# Substitutions in a nanobody directed at a cyanobacterial protein

A loop proline, flanked by a valine and an isoleucine, marks the site examined here on a putative restriction endonuclease domain-containing protein from Cyanophyceae. The binder is a 112-residue nanobody, and both chains are numbered sequentially. Every structure and outcome below is a computational prediction, not an experimental finding.

Target sequence: MIIGNQTMTTTQVQKLTFDNFLEQCPETGIYEFVKGEIVEVRATRNHDDVANLLLFCFNDEIRRLNLNLVVTNTAVIKTVTKDGLEQGRNPDVSVIDRTIWRSNRSDYNALEVPIQLAVEVTSTNWEDDYVDKLEEYQRLGISEYWIVDYLAIASRAYLGNPKIPTIFVYCLDEKSQYQKTQFRGTDRIISPTFSELSLTAEQVLNA

Starting nanobody: EVQLVESGGGLVQAGGSLRLSCVASGITKGMPTNAWYRQPPGNERDWVATITPEREVYADSVKGRFTVSRDNAKNTLYLQMNSLEPEDTATYYCWDWKGIIWGQGTLVTVSS

This is the structural model for those sequences.
């Protein structure tokens, strides 16, 4: 058997594919696949307090009403940009049809179908939540999308004047276009997915 | 009130084909239905296929044999089932998660 150093012939370098991402994703940490690259997701403790509050509140509703849903923070969702580029997004909270979730349990939790509800809690890269992810989630057909801007970090174009912490809820209409509502302060949050949810905006924003 | 009506089921020999339809009527918000499910006799409900604006996604057990499609103008979801096997015997449902409702289902029986 001949084992030697093989000089690589110069070939055209290509970005990773979505399947390459799934195969090569590190075993520890949380990662997304963005524009052909594996990107590590890191969050502050404050960010996680907000996301975890929602995860627990949603799970309590699911159990209380015996809904056919699961909630997780580790689901990777395959999305596509308008230019056809495949992405791997990991929403801070994902609410998923339980039957779909259980149908391919040996996968690395990658989903190619729309989930019922996605939550993004803002960070310094807030533009991604308001622009790119919103477009990708709308295109995929995710029925309900939350942007939780607890930092009031987005520009005045989104938050108005003065800027205050806000929860935006986007719901698909009959033409598959997001219609936005917003909740602030003592407003009770209205969620079509969780129609009996008893949760105010400030309870989430001040978690 | 939203109603989901599945049709097109029946008795068919293995290797045969059927086309199922699901018509949504009444007031619906967002996408009324985009997925097929089935419940084999005595078993839990399984997911079969989903259609989105960009893609069709199938359970491994039906890939290459079933095709999901949608006519948005008629508010109708279709499932073309080819090369049917006895294991495909089930009541087939469409579902509207926003209303948390199931249709009555349509029975497909595949004889060997």
């Amino acid at each position: 058997m001949i084992i030697g150093n093989q000089t690589m012939t110069t070939t055209q370098v290509q970005k990773l594919t979505f399947d390459n991402f799934l195969e090569q994703c590190p075993e520890t940490g949380i990662y997304e696949f963005v524009k052909g690259e594996i990107v590590e997701v890191r969050a502050t403790r404050n960010h996680d307090d907000v996301a975890n509050l929602l995860l627990f509140c949603f799970n309590d509703e699911i159990r209380r009403l015996n809904l056919n849903l699961v909630v997780t923070n580790t689901a990777v969702i395959k999305t596509v940009t308008k230019d056809g580029l495949e992405q791997g997004r990991n929403p801070d909270v994902s609410v998923i049809d339980r039957t779909i979730w259980r149908s391919n349990r040996s996968d690395y939790n990658a989903l190619e179908v729309p989930i019922q509800l996605a939550v993004e809690v803002t960070s310094t890269n807030w533009e991604d939540d308001y622009v790119d992810k919103l477009e990708e989630y709308q295109r995929l057909g995710i029925s309900e999308y939350w942007i939780v801007d607890y930092l009031a970090i987005a520009s005045r174009a989104y938050l108005g004047n003065p800027k205050i912490p806000t929860i935006f809820v986007y719901c698909l209409d009959e033409k598959s276009q997001y219609q936005k509502t917003q909740f602030r302060g003592t407003d009770r949050i209205i969620s079509p997915t969780f129609s009996e949810l008893s949760l105010t905006a400030e309870q989430v924003l001040n978690a | 009130e939203v109603q989901l009506v599945e049709s097109g089921g029946g008795l068919v020999q293995a290797g045969g084909s059927l086309r199922l339809s699901c018509v949504a009527s009444g007031i619906t918000k967002g996408m009324p239905t985009n997925a097929w499910y089935r419940q084999p006799p005595g078993n839990e409900r399984d997911w079969v296929a989903t259609i989105t604006p960009e893609r069709e996604v199938y359970a491994d057990s039906v890939k290459g044999r079933f095709t999901v499609s949608r006519d948005n103008a008629k508010n109708t979801l279709y499932l073309q089932m080819n090369s049917l096997e006895p294991e495909d015997t089930a009541t087939y449902y469409c579902w509207d998660w926003k209303g948390i409702i199931w249709g009555q289902g349509t029975l497909v029986t595949v004889s060997s």

In the starting complex, that target proline, Pro114, lies against Thr52 of the binder's CDR2. The same CDR also meets target Lys78, Val80, Glu112, Val113 and Arg139. Binder framework residues Tyr37 and Trp47 rest on the target helix around Thr99, while Trp97 of CDR3 reaches target Gln116.

## W97Q

In terms of binding the target, W97Q presumably leaves the binder on par with the starting design. In CDR3, Trp97 hydrogen-bonds to target Gln116 and lies against it, Ser143 and Thr193. The smaller glutamine only grazes target Pro114, Ile115 and Gly141 through Ser143, while binder Thr33 gains contact with Pro114. That contact may offset the loss of the indole ring. The substitution is not kept.

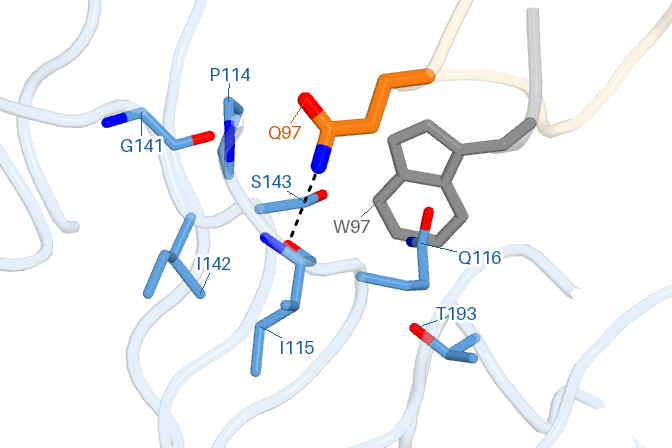
W97Q, with the old side chain in gray, the new one in orange, and target residues including Pro114, Gln116 and Ser143 in blue. Only one of the repeated predictions is pictured each time, with dashes for its possible hydrogen bonds; only those that persist from model to model count as bonds in the text.

## G30Y + T52S + P53D

The binder with G30Y + T52S + P53D is expected to bind far less avidly than the starting design. Originally, CDR1 Gly30 brushes target Glu174, and in CDR2 Thr52 rests on target Pro114 while Pro53 skims Arg139 and Leu140. The variant has no reliable placement. Replacing both a glycine and a proline could reshape the loops, but no single substitution can be blamed.

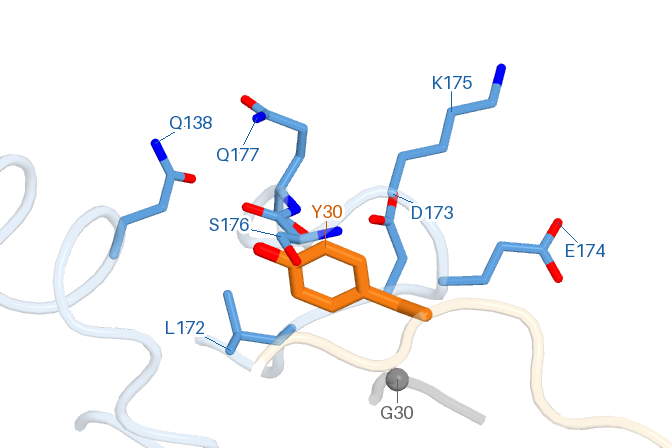
G30Y, with the variant laid onto the earlier pose, near target Leu172, Asp173 and Glu174.

## R55Q

As a result of R55Q, much of the predicted affinity is lost. Arg55 of CDR2 lies against target Lys78, despite their like charges, and hydrogen-bonds to the backbone of target Glu112. Glutamine removes the repulsion, yet the complex becomes uncertain. Arginine's reach and hydrogen-bond donors probably outweigh the cost of the neighbouring charge.

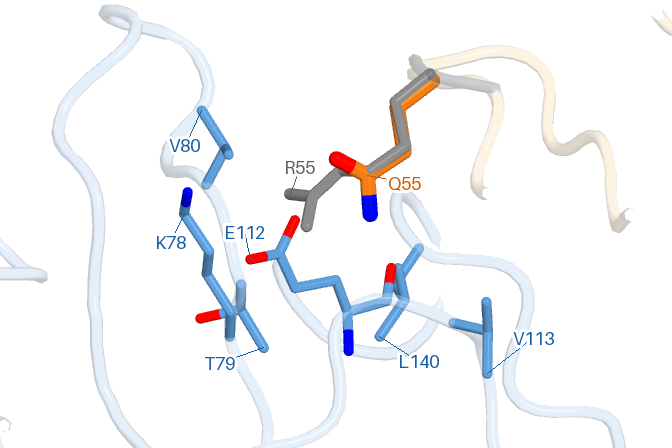
R55Q, superimposed on the earlier pose, with target Lys78, Glu112 and Leu140.

## G30Y + R55E + W97H

Variant G30Y + R55E + W97H, modelled against the target, shows a large loss in affinity. It removes the binder side chains that hydrogen-bond to target Glu112 and Gln116 and adds bulk to CDR1, and no dependable binding mode emerges. Glutamate might seem a good partner for target Lys78, but it cannot donate a hydrogen bond to a backbone carbonyl. Its share of the loss is unresolved.

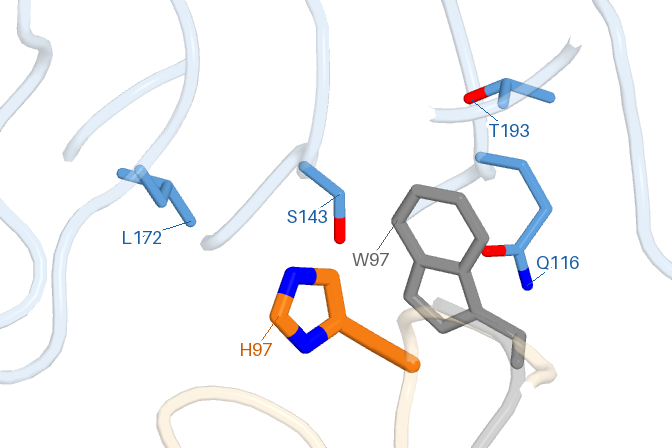
W97H, overlaid on the earlier pose, beside target Gln116, Ser143, Leu172 and Thr193.

## G30H + T52V + W95F

When G30H + T52V + W95F enters the binder, predicted affinity falls steeply. Beforehand, binder Gly30 lightly touches target Glu174, Thr52 meets target Pro114, and CDR3 Trp95 grazes target Asp97 and Gln116. Afterwards the binder's position is uncertain. Valine keeps threonine's shape without its hydroxyl, which may matter, although the two accompanying changes could equally be responsible.

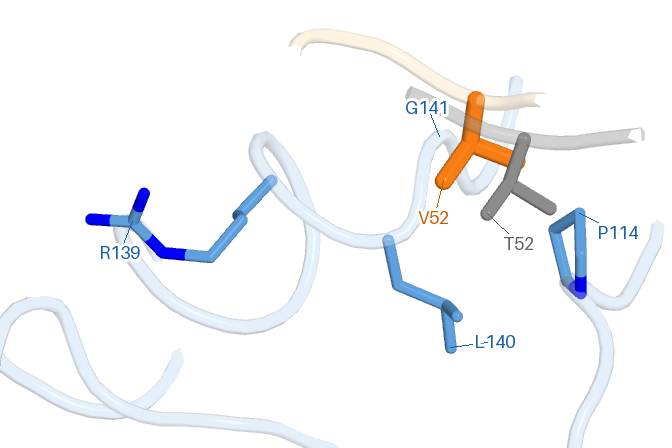
T52V with target Pro114, Arg139, Leu140 and Gly141.

## V57D

For binding the target, V57D presumably makes the binder far inferior to the starting design. Val57 of CDR2 nestles against target Glu112 and Val113, whereas the aspartate variant finds no settled orientation. A carboxylate here would face both an acidic neighbour and a nonpolar one, a likely mismatch with each.

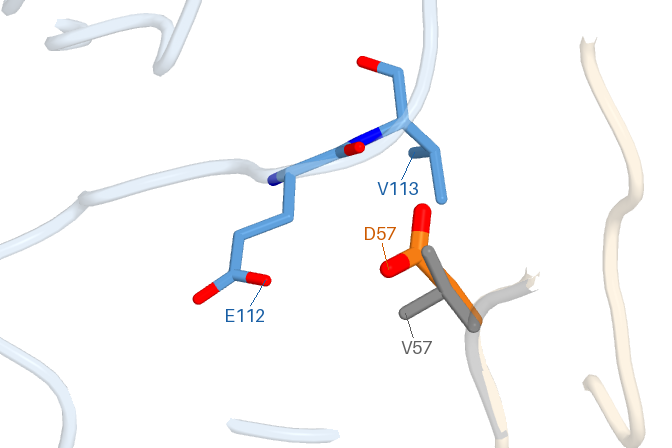
V57D, placed on the earlier pose, next to target Glu112 and Val113.

## T33V

The binder with T33V is predicted to bind more avidly than the starting design. Thr33 of CDR1 has no persistent target contact, but valine sits against target Pro114 and Gly141. Exchanging a hydroxyl for a methyl plausibly suits the proline ring and the open surface at the glycine. The binder also shifts, and its Arg55 no longer leans on target Lys78, instead hydrogen-bonding to that residue's backbone. This variant becomes the best design so far.

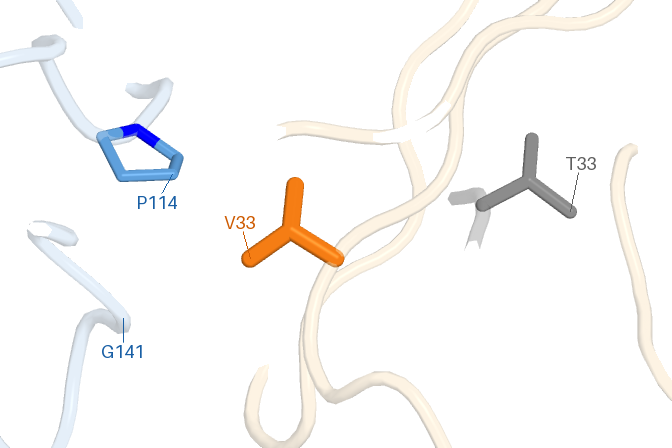
T33V at target Pro114 and Gly141, with the old binder laid onto the new pose.

## V57S

V57S costs much of the computed affinity of the best design so far. The contact of binder Val57 with target Glu112 and Val113 gives way to a poorly defined complex. Because neutral serine fails as aspartate does, charge repulsion is unlikely to be the whole explanation. Loss of valine's branched, nonpolar surface fits both results.

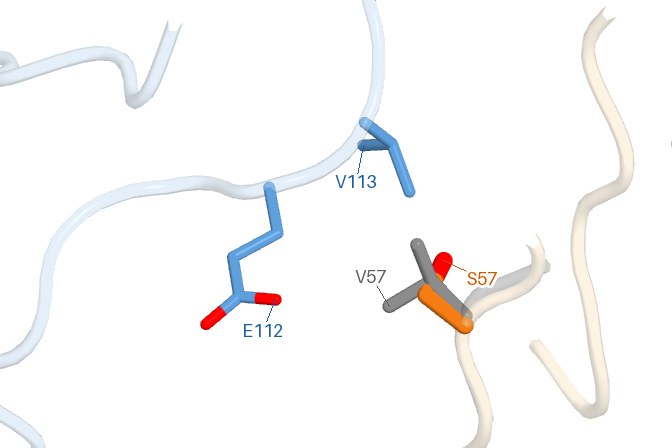
V57S, superimposed on the earlier pose, beside target Glu112 and Val113.

## T50K

Variant T50K shows a large drop in modelled affinity. Thr50 of CDR2 rests against target Val113, and with lysine the binder cannot be placed reliably. A long, charged side chain probably fits badly where a compact one meets a hydrophobic partner.

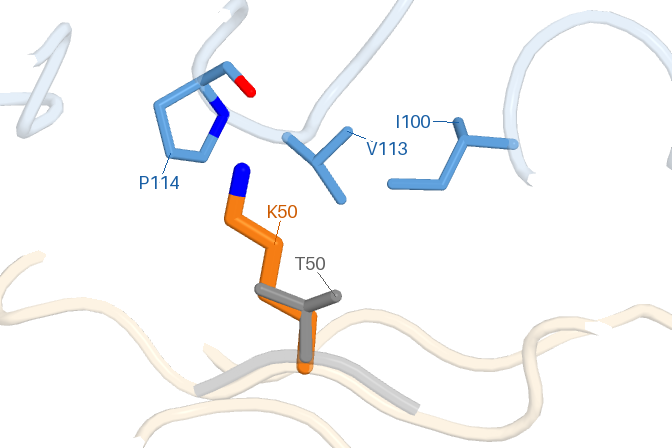
T50K, overlaid on the earlier pose, among target Ile100, Val113 and Pro114.

## W97R

With W97R in the binder, expected affinity falls sharply. In the best design so far, Trp97 of CDR3 lies against target Leu172, whereas arginine makes no lasting target contact. Losing the ring may not be the sole cause, since glutamine is tolerated in the starting design. Arginine's length or unpartnered charge could add a penalty.

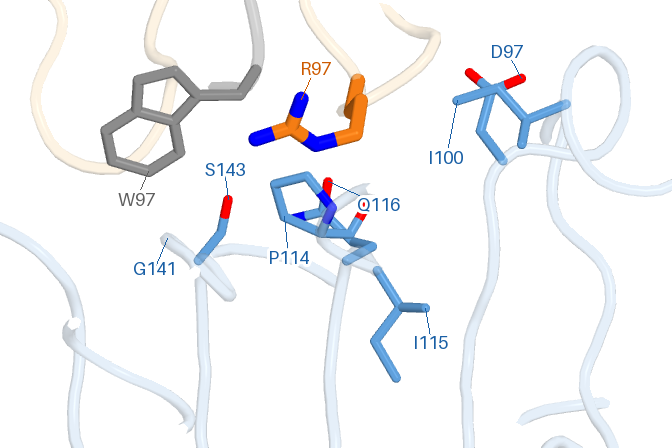
W97R with target residues including Asp97, Pro114, Gln116 and Ser143.

## P32N + R55H + I100L

As a partner for the target, the P32N + R55H + I100L variant is presumably much inferior to the best design so far. In that design, CDR1 Pro32 contacts target Leu172, and CDR3 Ile100 has no regular target partner. Binder Arg55 hydrogen-bonds to the backbones of target Lys78 and Glu112 and lies along Leu140. The variant yields no convincing complex. Histidine may be too short to bridge those backbones, consistent with R55Q, though its effect is not isolated.

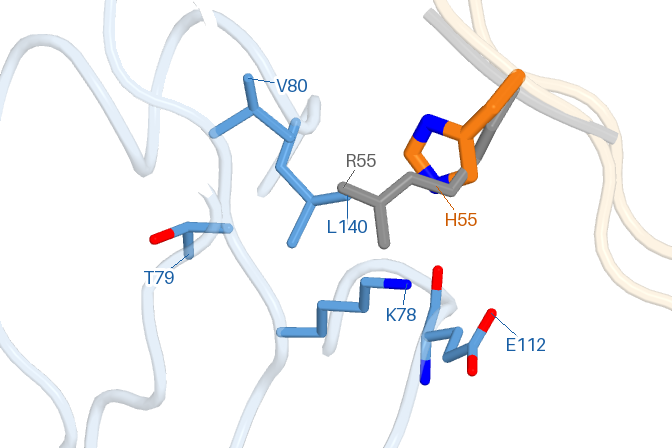
R55H, placed on the earlier pose, near target Lys78, Glu112 and Leu140.

## P53N + R55S + V57I

The binder with P53N + R55S + V57I is expected to bind much less avidly than the best design so far. All three positions lie in CDR2, where Pro53 skims target Arg139, Leu140 and Ser176, Arg55 bonds to the target backbone, and Val57 covers target Glu112 and Val113. No clear binding mode survives. Shortening Arg55 could suffice to explain this, so the variant says little about isoleucine at position 57.

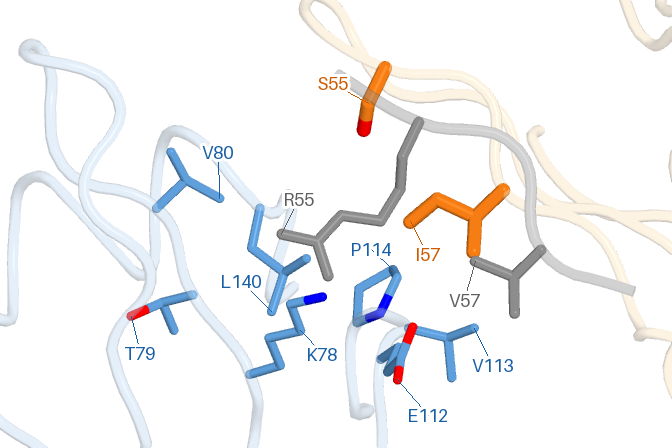
R55S and V57I with target residues including Lys78, Glu112, Val113 and Leu140.

## T50N + P53F + E54G

As a result of T50N + P53F + E54G, predicted affinity is greatly reduced. This CDR2 variant alters Thr50, which meets target Val113, and strips away the Glu54 side chain that spans target Val80, Arg139 and Leu140. Its placement is uncertain. Removing a proline while adding a glycine may also loosen the loop, but these effects cannot be separated.

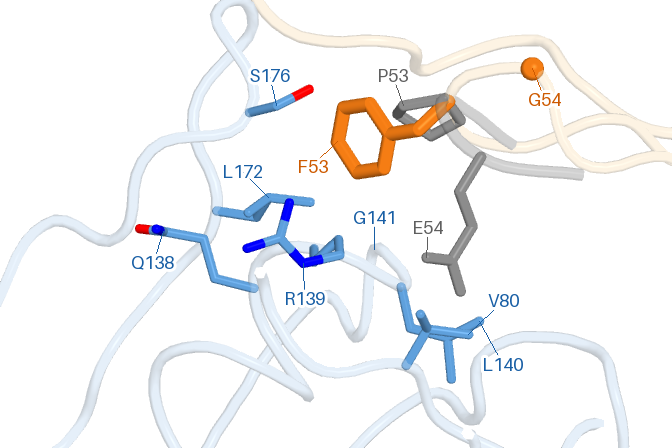
P53F and E54G, laid onto the earlier pose, near target Val80, Arg139, Leu140 and Ser176.

## V33E + V57H + W97V

Variant V33E + V57H + W97V, modelled against the target, suffers a large loss in affinity. Each CDR gives up a nonpolar contact residue: Val33 at target Pro114 and Gly141, Val57 at target Glu112 and Val113, and Trp97 at target Leu172. No trustworthy arrangement results. Polar replacements for the two valines are plausible causes, as is the smaller side chain in CDR3.

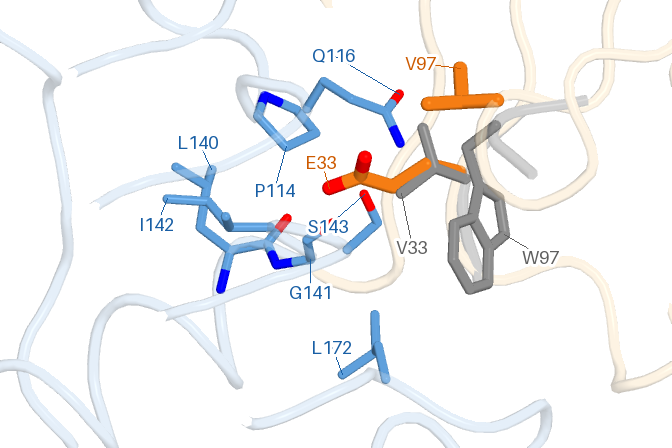
W97V and V33E, overlaid on the earlier pose, with target Pro114, Gly141, Ser143 and Leu172.

## V33A + T52V + P53R

When V33A + T52V + P53R is introduced, computed affinity drops steeply. Binder Val33 and Thr52 both adjoin target Pro114, with binder Pro53 close to target Arg139, but the variant's contacts cannot be assigned with confidence. Alanine offers less surface, valine lacks the hydroxyl, and arginine brings a like charge toward Arg139. Any of these might contribute.

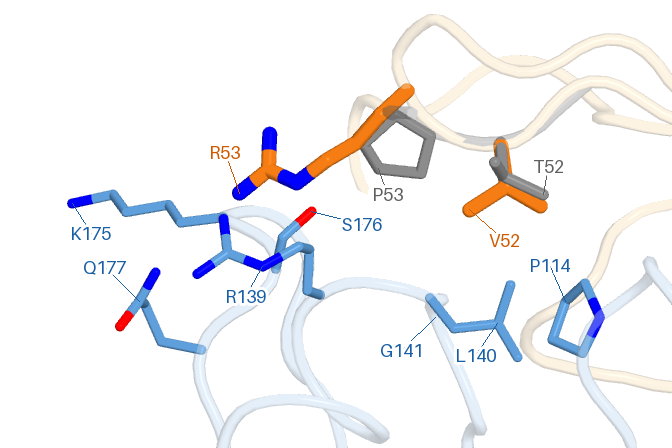
P53R and T52V, superimposed on the earlier pose, by target Pro114, Arg139, Leu140 and Ser176.

## T52S

In terms of binding, T52S presumably makes the binder superior to the best design so far. Serine preserves this CDR2 position's contact with target Pro114 and adds a hydrogen bond to the backbone of target Leu140. Without the methyl group, the hydroxyl may orient more freely. T52S is carried forward with T33V. Its presence in the unsuccessful G30Y + T52S + P53D variant shows that a combined result can conceal a substitution that is useful in another setting.

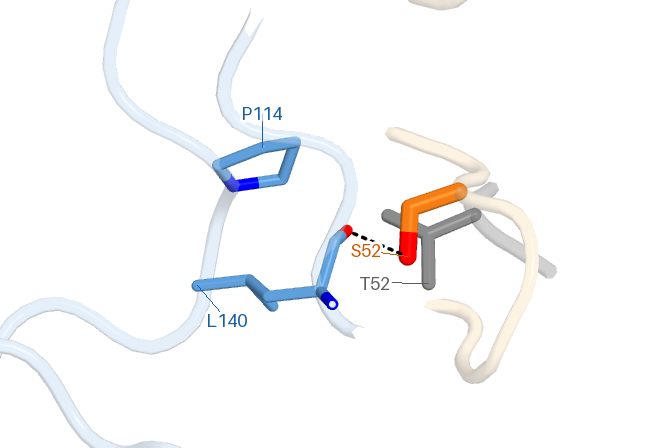
T52S beside target Pro114 and Leu140.

## G30T + W97Q + K98R

The binder with G30T + W97Q + K98R is predicted to bind more avidly than the best design so far. In CDR3, Trp97, by now resting on target Leu69 and Gln116, becomes a glutamine that hydrogen-bonds to target Ser143 and the Gly141 backbone. Binder Arg98 loses the lysine's faint contact with target Leu67 and Asn68, while CDR1 Thr30 newly grazes target Glu174.

The binder also moves, bringing its Met31 against target Asp173 and Glu174 and its Pro32 against target Leu172, while its Ser52 gives up the hydrogen bond to target Leu140. The new polar bonds and closer CDR1 fit may together explain the gain. W97Q alone is neutral in the starting design, and no single substitution can take the credit here. All three are kept.

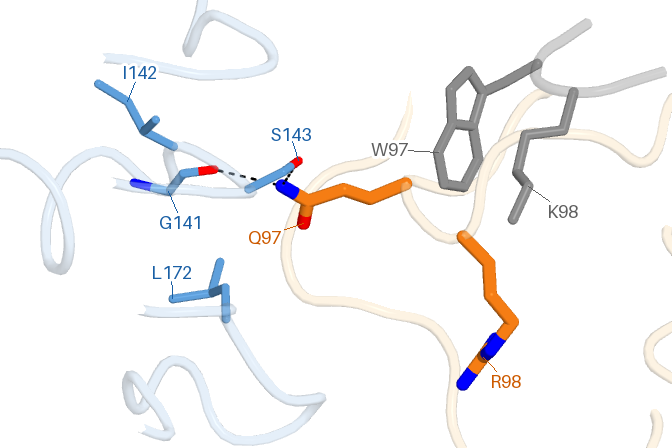
W97Q and K98R near target Gly141, Ile142, Ser143 and Leu172, with the old binder laid onto the new pose.

## P53R

P53R brings a large loss of predicted affinity relative to the best design so far. Pro53 of CDR2 only brushes target Ser176. Arginine contacts that serine more fully but puts its positive charge near target Arg139, and binder Arg55 loses contact with target Leu140. Repulsion, perhaps combined with the loss of proline's backbone constraint, likely outweighs the added contact. The substitution is not kept.

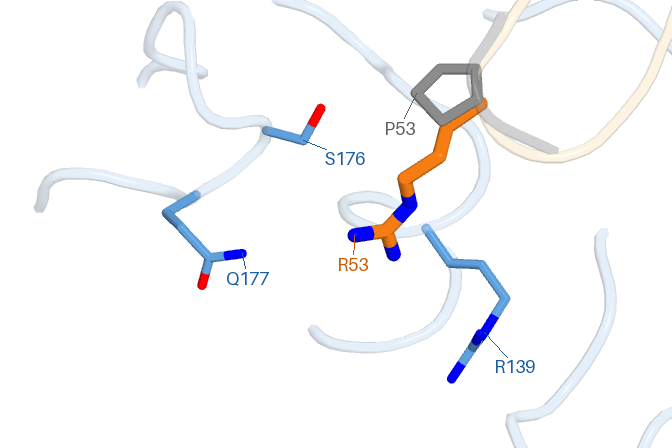
P53R with target Arg139, Ser176 and Gln177.

## The resulting design and the target's preferences

The best design overall carries G30T + T33V + T52S + W97Q + K98R. It is predicted to bind far better than the starting nanobody, with a confidently modelled interface.

Final sequence: EVQLVESGGGLVQAGGSLRLSCVASGITKTMPVNAWYRQPPGNERDWVATISPEREVYADSVKGRFTVSRDNAKNTLYLQMNSLEPEDTATYYCWDQRGIIWGQGTLVTVSS

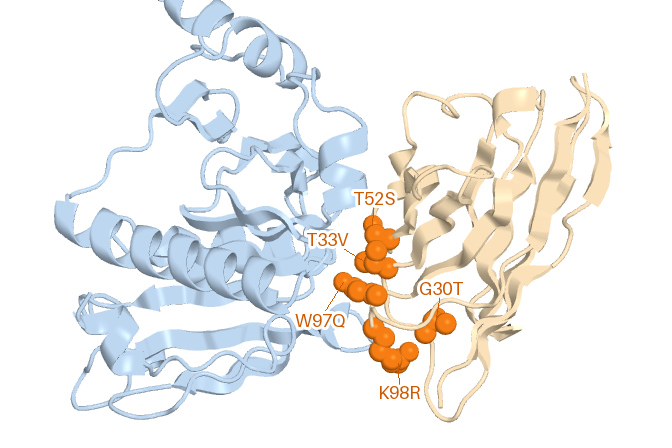
The whole final complex, with the target in pale blue, the binder in pale orange, and side chains that differ from the start as orange spheres.

The predictions favor compact, uncharged binder side chains along the target loop from Glu112 to Pro114: valine at 33 and 57, threonine at 50, and serine nearby at 52. They also favor binder Arg55, which reaches the backbones of target Lys78 and Glu112. In the final setting, binder Gln97 supplies hydrogen bonds to target Gly141 and Ser143, although its benefit appears only in combination.

Other binder contacts complete the interface without having been tested singly. Met31 and Pro32 cover the target stretch from Leu172 to Ser176, and Glu54 lies across target Val80, Arg139 and Leu140. Framework Tyr37, Trp47 and Asp60 meet target Thr99, Ile100 and Asn104, respectively.

On the binder, the predictions argue against aspartate or serine at 57, against replacing Arg55 merely because a like charge is nearby, and against long, positively charged side chains at 50, 53 or 97. Every variant lacking Pro53 fares much worse, so they also favor keeping that proline, light as its contact is.